User: The target is the nucleotide modification associated domain-containing protein from Bacillales.
Target sequence: MDKLILSRKGFDSSSGYGYSPYDPKTGNYIVLPIPEDKEKSRGFKYNELLLEDNYLEGMDAKNLRELIEDPLMGYSRKTLKIINDAIAHYDPVLGKSPWLTNGPAFGAFGQSESAAGHLRNHQVKEGSIFLFFSRFKPMKNRVHPLDPRGAWTEGAYYIYGWLKVGKVIDKSNKDELPALVREEHPHGSDEDFLRRENNTLYLAADKLFDNMDIPGCGYFPKLTNELLLSSELHKNKPSIWKVPSFFNEDDYRPTYLNVDKKLEERWLLCPDNEEFCFVQSTGRGQEYVSNLKDKSSQWLRSLFLNGDTF
Starting binder sequence: MLTEDEIYDLLEKALRAYAEEKKAKGEKLDKEDLFDIADALREKHPEYTNYEEYGALVDFVYEDYYDN

Computed backbone of the complex, before any changes:
């Protein structure tokens, strides 16, 4: 059975000491790749990832390092210290980025160690679809359009990208890895990742759906209300999500969200609209694995119905 | 050697103990102090390197004490 995966990526409190930025006026956003130790990794430094001019309003940054260092962004001193010498772990790569003038444009996502084991143990393979999400924070002193009182000044969770798995690459078939991915993806080029027994690459399929002209991977062009995971009704708790109620059905309940002592405390029906429920997401794990069928397939397709260019 | 679950539990307990102390004193919780606590645990357990599995734990603790 094909799987639908919600995968956490980009800066977070454990990796980067902060969140990815967005412009609340336009919905434009930048996903910040997490920092890796330069002694263990190869790839782009933050100053080598070059930005489109004025992609976030009021920013005069030419690259990701200048963006993070801009006082308007308000990153902690820990963030500023770690990015100086770090390698940007640029993963996933979901085609051409809207915010970079350079950088890789292939379609690939990598995992290793226990996270890769989790995906394999839950049968994530060809035909499965990742939805990547991150916590996005408005620029310092700007308010979230859905939270004008500023409770979300520390950000909210959004889906930002997708990848349908066209091919799985592991040690048994690593010679089939495209040369560009081998050279430019961290899980293809970093000797530390290449030595890991669970190192796995998920290459994008050509198309997301057989009957629609949507590429197998991509970035949503803007953060929209349809991509918002955080519940606008739960002030100061972005970790409480509002999702379609089918996610709490036995056939769809994601991993990590199905192993609590009291599911009724984790999952609450929305009293005003039975098509939705609230869920307390977790601080543990990277991937929530659900089934891709019927209701989840219909919901996934609905994310692409509003005429956006992909 | 501790498992991933045991390290997660140790980290969460340390973060929450600090947050409870601040609440009991009527003091505002500082997220930078939570980062320092997480970093100290990582230094104490250098054999475990897969801290990306705890992606949002500091945030989840901070949220529970945001309005204290």
């Amino acid at each position: 059975m094909d799987k639908l995966i919600l995968s956490r990526k980009g800066f977070d409190s454990s990796s980067g000491y902060g969140y990815s930025p967005y412009d609340p006026k336009t919905g434009n956003y930048i996903v910040l790749p997490i920092p890796e130790d330069k002694e263990k990794s190869r790839g782009f430094k933050y100053n080598e990832l070059l930005l489109e001019d004025n992609y976030l309003e009021g920013m005069d940054a030419k690259n990701l390092r200048e963006l993070i260092e801009d006082p308007l962004m308000g990153y902690s001193r820990k963030t500023l210290k770690i990015i100086n010498d770090a390698i940007a772990h640029y993963d996933p790569v979901l085609g051409k980025s809207p915010w970079l003038t350079n950088g890789p444009a292939f379609g690939a996502f990598g995992q290793s160690e226990s996270a890769a084991g989790h995906l394999r143990n839950h049968q994530v393979k060809e035909g499965s679809i990742f939805l990547f999400f991150s916590r996005f924070k408005p620029m310092k002193n700007r308010v979230h359009p859905l939270d004008p009182r500023g409770a979300w000044t520390e950000g909210a969770y959004y889906i930002y990208g997708w990848l349908k798995v066209g091919k799985v690459i592991d040690k048994s078939n690593k010679d089939e890895l495209p040369a560009l991915v081998r050279e430019e993806h961290p899980h293809g080029s970093d000797e530390d990742f290449l030595r890991r027994e669970n190192n796995t690459l998920y290459l994008a399929a050509d198309k997301l759906f057989d009957n629609m002209d949507i590429p197998g991977c991509g970035y949503f062009p803007k953060l929209t209300n349809e991509l918002l995971l955080s519940s606008e009704l739960h002030k100061n708790k972005p970790s409480i999500w509002k999702v379609p109620s089918f996610f709490n059905e036995d056939d769809y309940r994601p991993t990590y969200l199905n192993v609590d002592k009291k599911l009724e405390e984790r999952w609450l029906l929305c009293p005003d609209n039975e098509e939705f429920c609230f869920v307390q997401s977790t601080g543990r794990g990277q991937e929530y694995v659900s089934n891709l069928k019927d209701k989840s397939s219909q919901w996934l397709r609905s994310l692409f119905l509003n005429g956006d260019t992909f | 050697m501790l498992t991933e679950d045991e390290i997660y539990d140790l980290l969460e307990k340390a973060l929450r103990a600090y947050a409870e102390e601040k609440k009991a004193k009527g003091e505002k919780l500082d997220k930078e102090d939570l980062f320092d606590i997480a970093d100290a645990l990582r230094e104490k357990h250098p054999e475990y390197t897969n801290y990306e599995e705890y992606g949002a734990l500091v945030d989840f603790v901070y949220e529970d004490y945001y309005d204290n």
Every structure and binding effect we discuss here is inferred by computation, not observed in an experiment. I am working through a panel of designs and would really appreciate your view: do E52Q, A56N and F60H, all on the binder's helix 3, make it stick better to the target?

Advisor: Yes, predicted binding improves, and this triple variant becomes the running best. E52 sits close to the target's E36, a like charge. Q52 instead hydrogen-bonds to the target's D12 and packs on its R8 and Q286. N56 gains a hydrogen bond to the backbone of the target's G283, where A56 makes only slight contact. H60 keeps F60's packing on the target's S239 and T282 but loses S281 and G283. Removing the like charge probably helps, though the three substitutions can't be credited separately.

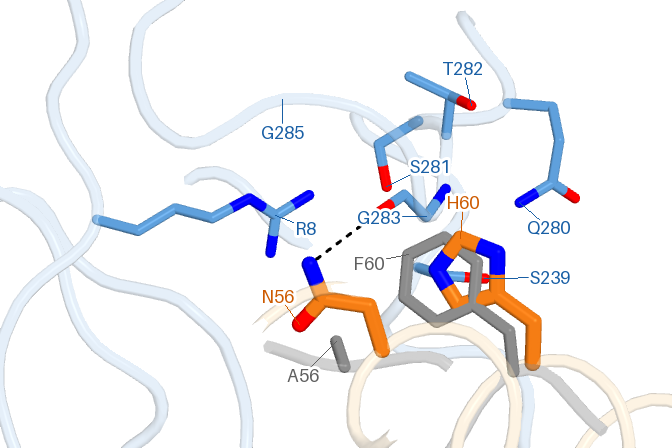
A56N and F60H on the binder, with old side chains gray, new ones orange and target residues blue, including R8, S239, T282 and G283. These views use one predicted model apiece and draw its polar contacts as dashes; some don't hold up in repeat predictions, and the text doesn't count them.

User: What's the likely effect of Y8F on helix 1 together with N56T on helix 3?

Advisor: Likely a loss in binding, so the running best stays as it is. Y8 and N56 both hydrogen-bond to the backbone of the target's G283. F8 still packs on the target's G283 and R284, and T56 still packs on G283, but both hydrogen bonds are gone. Losing that polar pairing is a plausible reason for the predicted drop. The pair alone can't say which loss matters more.

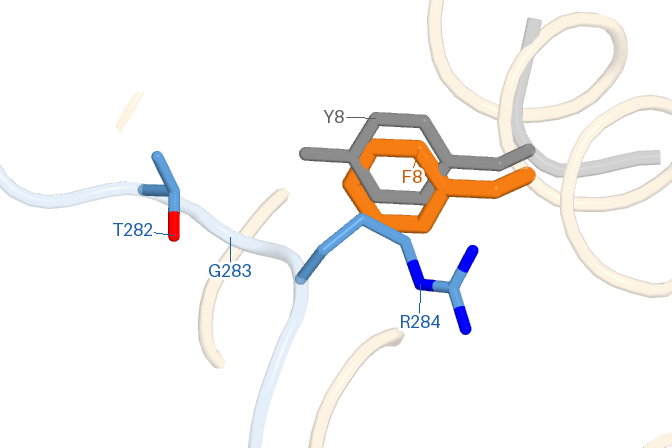
Y8F on the binder, beside the target's T282, G283 and R284.

User: Real talk, is the combination of Y8R, Y51P and E63R bad news for binding?

Advisor: Yes, predicted binding suffers badly, and the running best is kept. In it, Y8 packs on the target's G283 and R284, Y51 hydrogen-bonds through its own backbone to the target's S14, and E63 forms a salt bridge with the target's R135. The variant isn't placed reliably on the target, so its new contacts can't be read. One likely problem is charge: R8 and R63 would bring positive groups towards R284 and R135, which are positive too.

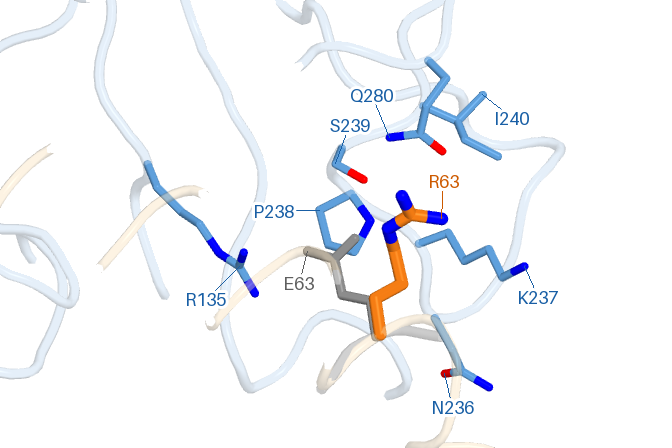
E63R, with the variant laid onto the earlier design's pose, near the target's R135, K237, P238 and S239.

User: Next, N50S in the loop before helix 3, with N56Q on that helix. Does this variant make the binder stick better?

Advisor: No, it is predicted to make binding much worse, so the running best doesn't change. N50 hydrogen-bonds to the target's S114, while the shorter S50 only grazes it. Q56 picks up a hydrogen bond to the target's R8 and packs on R8 and G283, but loses N56's hydrogen bond to the G283 backbone. Changed side-chain length may explain both losses, though the two substitutions aren't separated.

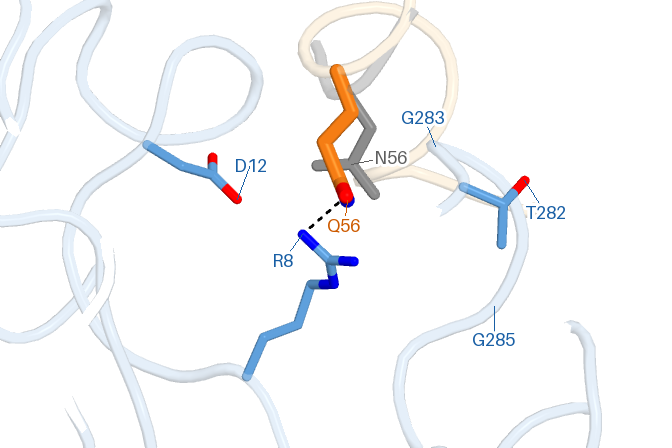
N56Q on the binder, near the target's R8, D12 and G283.

User: What's the likely effect of E32D on helix 2 with D59N on helix 3?

Advisor: Likely a large loss in binding, and the running best stands. D32 still packs on the target's K78, as E32 does. N59 keeps D59's hydrogen bonds to the target's S13 and Y19 but loses the packing on Y19 and the salt bridge with R135. Neutral asparagine can't pair with that positive charge, which probably contributes. The binder's D39 also loses its salt bridge with the target's K78, so D59N may not be the whole story.

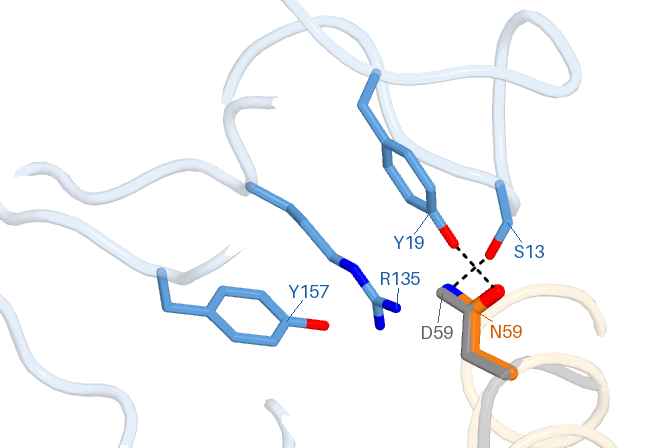
D59N on the binder, near the target's S13, Y19 and R135.

User: Real talk, is F35W on helix 2, alongside T49A in the loop, bad news for binding?

Advisor: No, it's neutral news: predicted binding stays about level, and the running best is retained. W35 keeps F35's packing on the target's S13, Y17 and K78 and adds a hydrogen bond to S13. T49 has only slight contact with the target's E113 and S114, and A49 has none that lasts. The new hydrogen bond may be offset by losses elsewhere, including the one between the binder's Q52 and the target's D12.

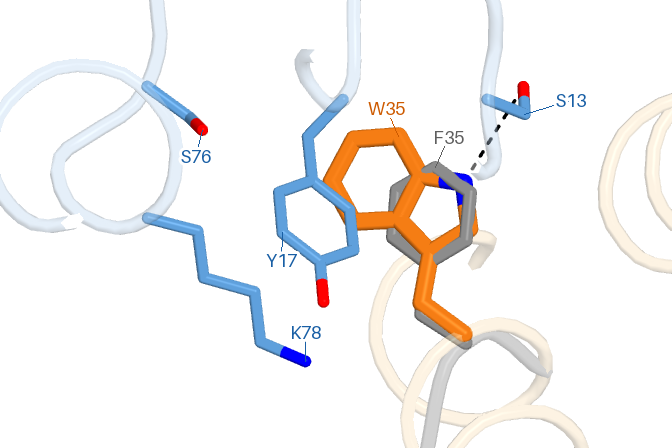
F35W on the binder, near the target's S13, Y17 and K78.

User: Y8F again, but now with L57A on helix 3. Does this pairing improve binding?

Advisor: Yes, predicted binding improves, and the running best now carries F8 and A57. F8 gives up Y8's hydrogen bond to the G283 backbone but still packs on the target's G283 and R284. Neither L57 nor A57 has steady contact with the target, so the contacts don't clearly explain the gain. It does suggest that Y8's hydroxyl is dispensable, which shifts suspicion for the earlier Y8F and N56T result towards N56T, without proving it.

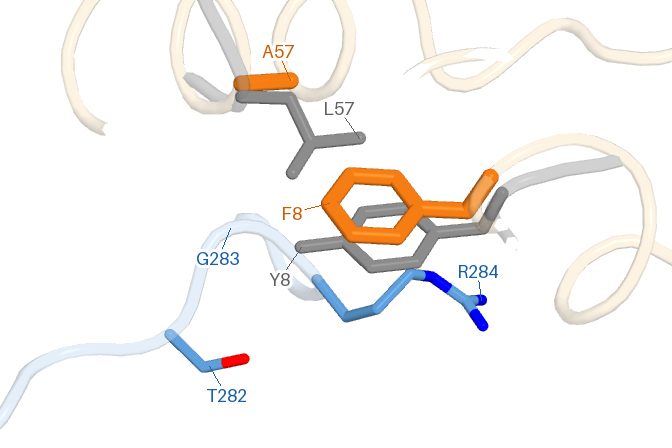
Y8F and L57A on the binder, near the target's T282, G283 and R284.

User: What's the likely effect of D36E on helix 2 plus D67N near the binder's end?

Advisor: Likely no real change, so the running best stays put. E36 on the binder keeps D36's salt bridge with the target's K78, and N67 keeps D67's hydrogen bond to the target's N236. Both swaps preserve the key interaction: one retains the negative charge, the other a polar side chain. That fits the flat prediction.

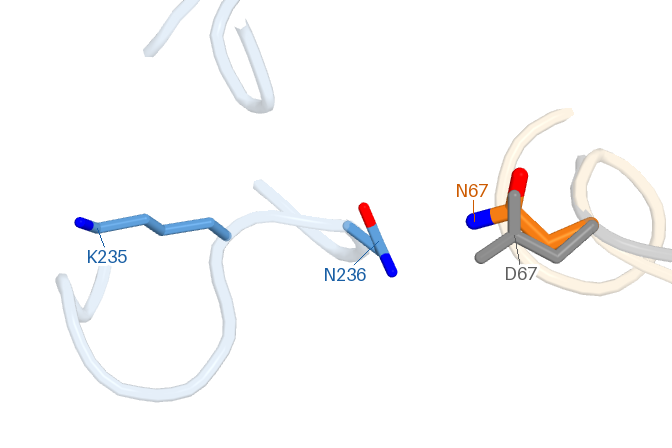
D67N on the binder, near the target's K235 and N236.

User: Real talk, is F35L with E63D and D67E bad news for binding?

Advisor: Yes, predicted binding suffers heavily, and the running best is unchanged. L35 keeps F35's packing on the target's S13 and Y17 but loses K78. D63 keeps the salt bridge with the target's R135 and the packing on P238, but loses E63's contacts with K237 and its hydrogen bonds to S239. E67 loses D67's hydrogen bond to the target's N236. Aspartate's shorter side chain probably accounts for the losses at position 63, but the total can't be divided among three substitutions.

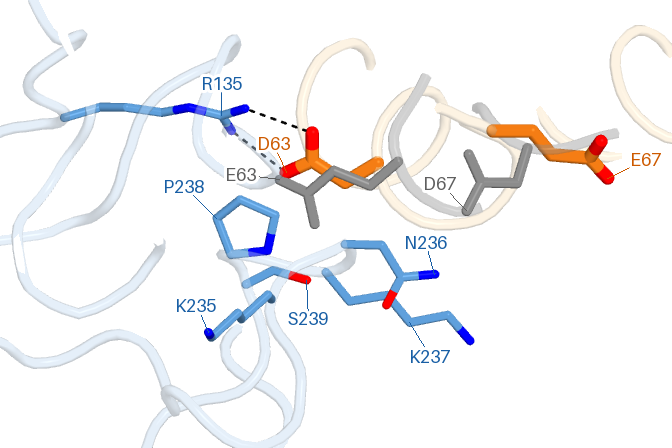
E63D and D67E on the binder, near the target's R135, N236, K237 and S239.

User: Does K31E on helix 2, paired with Q52N on helix 3, make the binder stick better?

Advisor: No, it is predicted to make binding much worse, leaving the running best in place. K31 hydrogen-bonds to the target's Y19 but sits close to R135, a like charge. Q52 hydrogen-bonds to the backbone of the target's R8 and packs on R8 and Q286. The variant has no dependable placement, so the contacts can't show why it fails. Putting a negative charge near R135 isn't enough to rescue it.

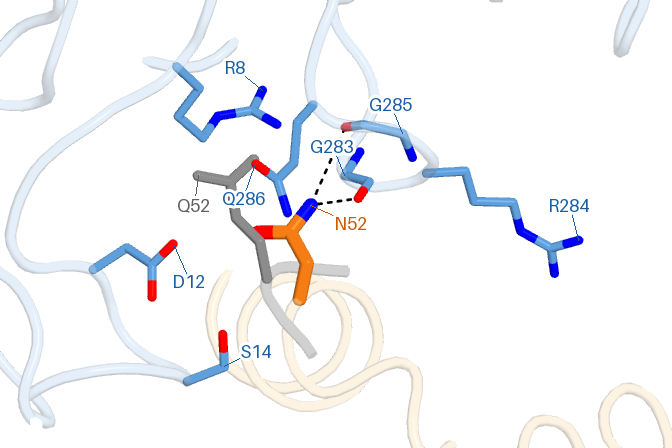
Q52N on the binder, near the target's R8, D12 and Q286.

User: What's the likely effect of Y51N and E63D, both on helix 3?

Advisor: Likely a large loss in binding, so the running best remains. N51 keeps the hydrogen bond from its own backbone to the target's S14. D63 again holds R135 and P238 but drops E63's contacts with the target's K237 and S239. The shorter acid is a reasonable suspect. However, the binder's D59 also loses its salt bridge with R135, and Y51N is present too.

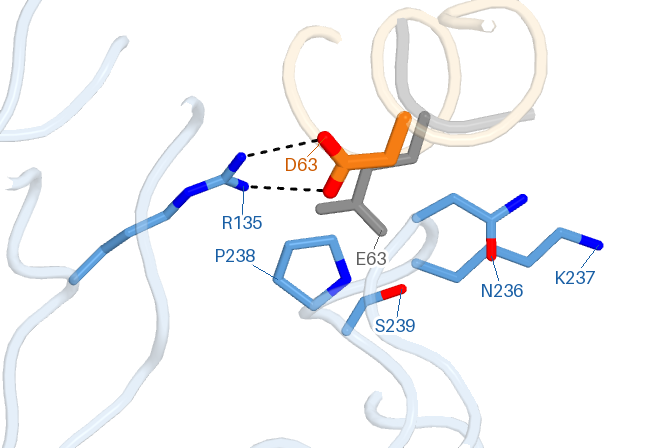
E63D on the binder, near the target's R135, K237, P238 and S239.

User: Real talk, is K31S with E63A bad news for binding?

Advisor: Yes, predicted binding suffers greatly, and the running best holds. S31 has no steady contact with the target, so K31's hydrogen bond to Y19 is lost. A63 only grazes the target's R135, N236 and P238, without E63's salt bridge or hydrogen bonds. Alanine has no charge to offer R135, a likely part of the loss, though K31S may share the blame.

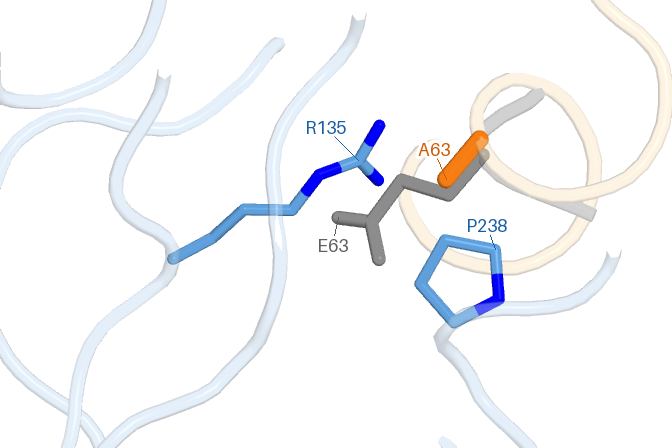
E63A, with the old binder laid onto the new pose, near the target's R135 and P238.

User: Does F35I on helix 2, with Y54F on helix 3, improve binding?

Advisor: Yes, predicted binding improves, and I35 and F54 join the running best. I35 keeps F35's packing on the target's S13, Y17 and K78, while Y54 and F54 both make only slight contact with S14. The direct contacts therefore don't explain the gain. Elsewhere, the binder's K31 gains a hydrogen bond to the target's S13, and Y48 gains one to R284, which may help.

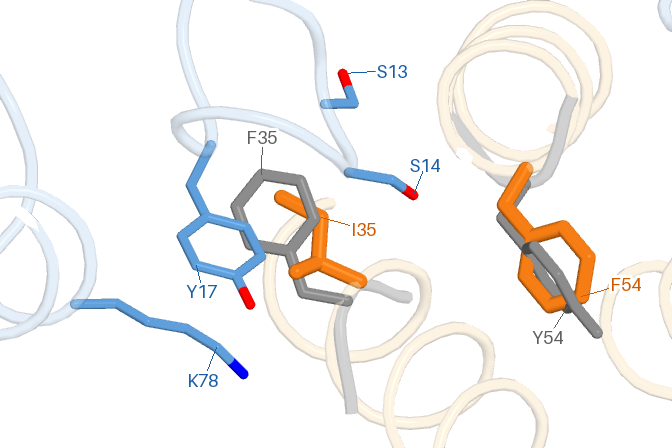
F35I and Y54F on the binder, near the target's S13, S14, Y17 and K78.

User: What's the likely effect of Y51F together with E63D?

Advisor: Likely a loss in binding, so the running best is kept. F51 packs on the target's I34 and gains a hydrogen bond from its own backbone to S14. D63 retains the salt bridge with R135 and a hydrogen bond to the S239 backbone, but loses K237 and one hydrogen bond to S239. The shorter acid again seems a likely contributor, although the binder's E4 also loses its salt bridge with the target's R284.

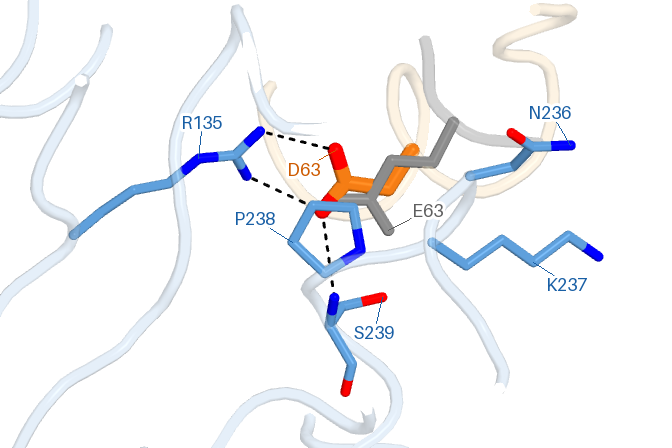
E63D on the binder, near the target's R135, K237, P238 and S239.

User: Real talk, is I35M with D39Q and R42Y, all on helix 2, bad news for binding?

Advisor: Yes, predicted binding suffers, and the running best stays. M35 packs on the target's S13 and S14 but loses Y17 and K78. Q39 loses D39's contacts with Y17 and its salt bridge with K78, and Y42 loses R42's hydrogen bond to the S14 backbone. Neutral glutamine can't replace the acid's charge pairing with K78, a probable factor among several.

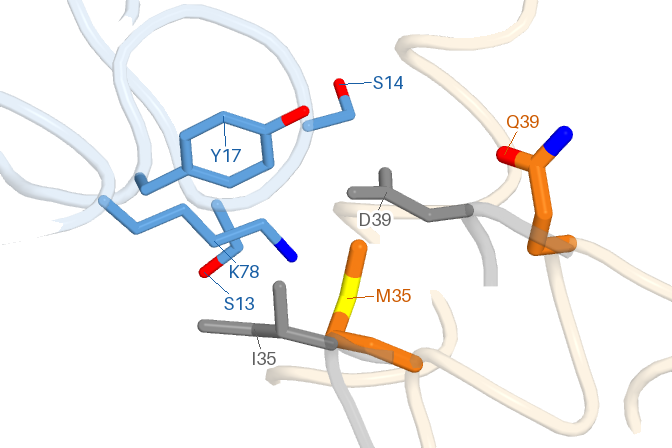
I35M and D39Q on the binder, near the target's S13, S14, Y17 and K78.

User: Which design is best overall, and what does this target want from a binder?

Advisor: The best is the variant that brought in F35I and Y54F, on top of the earlier gains. It is predicted to bind far better than the start, though whether it really binds is unknown.
Final binder sequence: MLTEDEIFDLLEKALRAYAEEKKAKGEKLDKEDLIDIADALREKHPEYTNYQEFGNAVDHVYEDYYDN

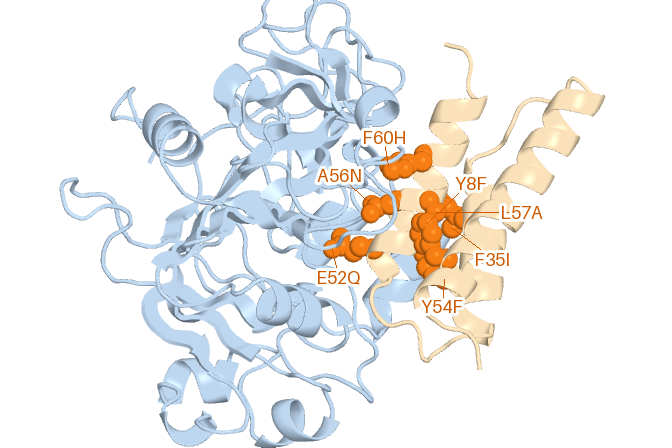
The whole final complex, with the target pale blue, the binder pale orange and the side chains that differ from the start shown as orange spheres.

The predictions favor acids facing the target's positive patches. Keep glutamate at position 63, where it reaches R135, K237 and S239: every variant with aspartate, alanine or arginine there does worse, though always alongside other substitutions. Keep D59 for R135, and acids at 36 and 39 for K78; D36E appears tolerable. E4 and D5 offer similar charge pairing to R284.

Position 56 favors asparagine, which hydrogen-bonds to the G283 backbone; threonine and glutamine both appear in weaker variants. At position 52, neutral glutamine suits the polar surroundings of D12 and Q286. K31 is worth keeping for its hydrogen bonds to S13 and Y19.

Position 35 wants a hydrophobic side chain that covers S13, Y17 and K78. Isoleucine, phenylalanine and tryptophan do so; leucine and methionine lose part of that contact in weaker variants. At position 8, phenylalanine is enough to pack on G283 and R284.

What to avoid is positive charge facing R135 or R284, neutral replacements for the acids that pair with R135 and K78, and shortening E63. Because most substitutions were tried together, these remain predicted preferences, not separately proven rules.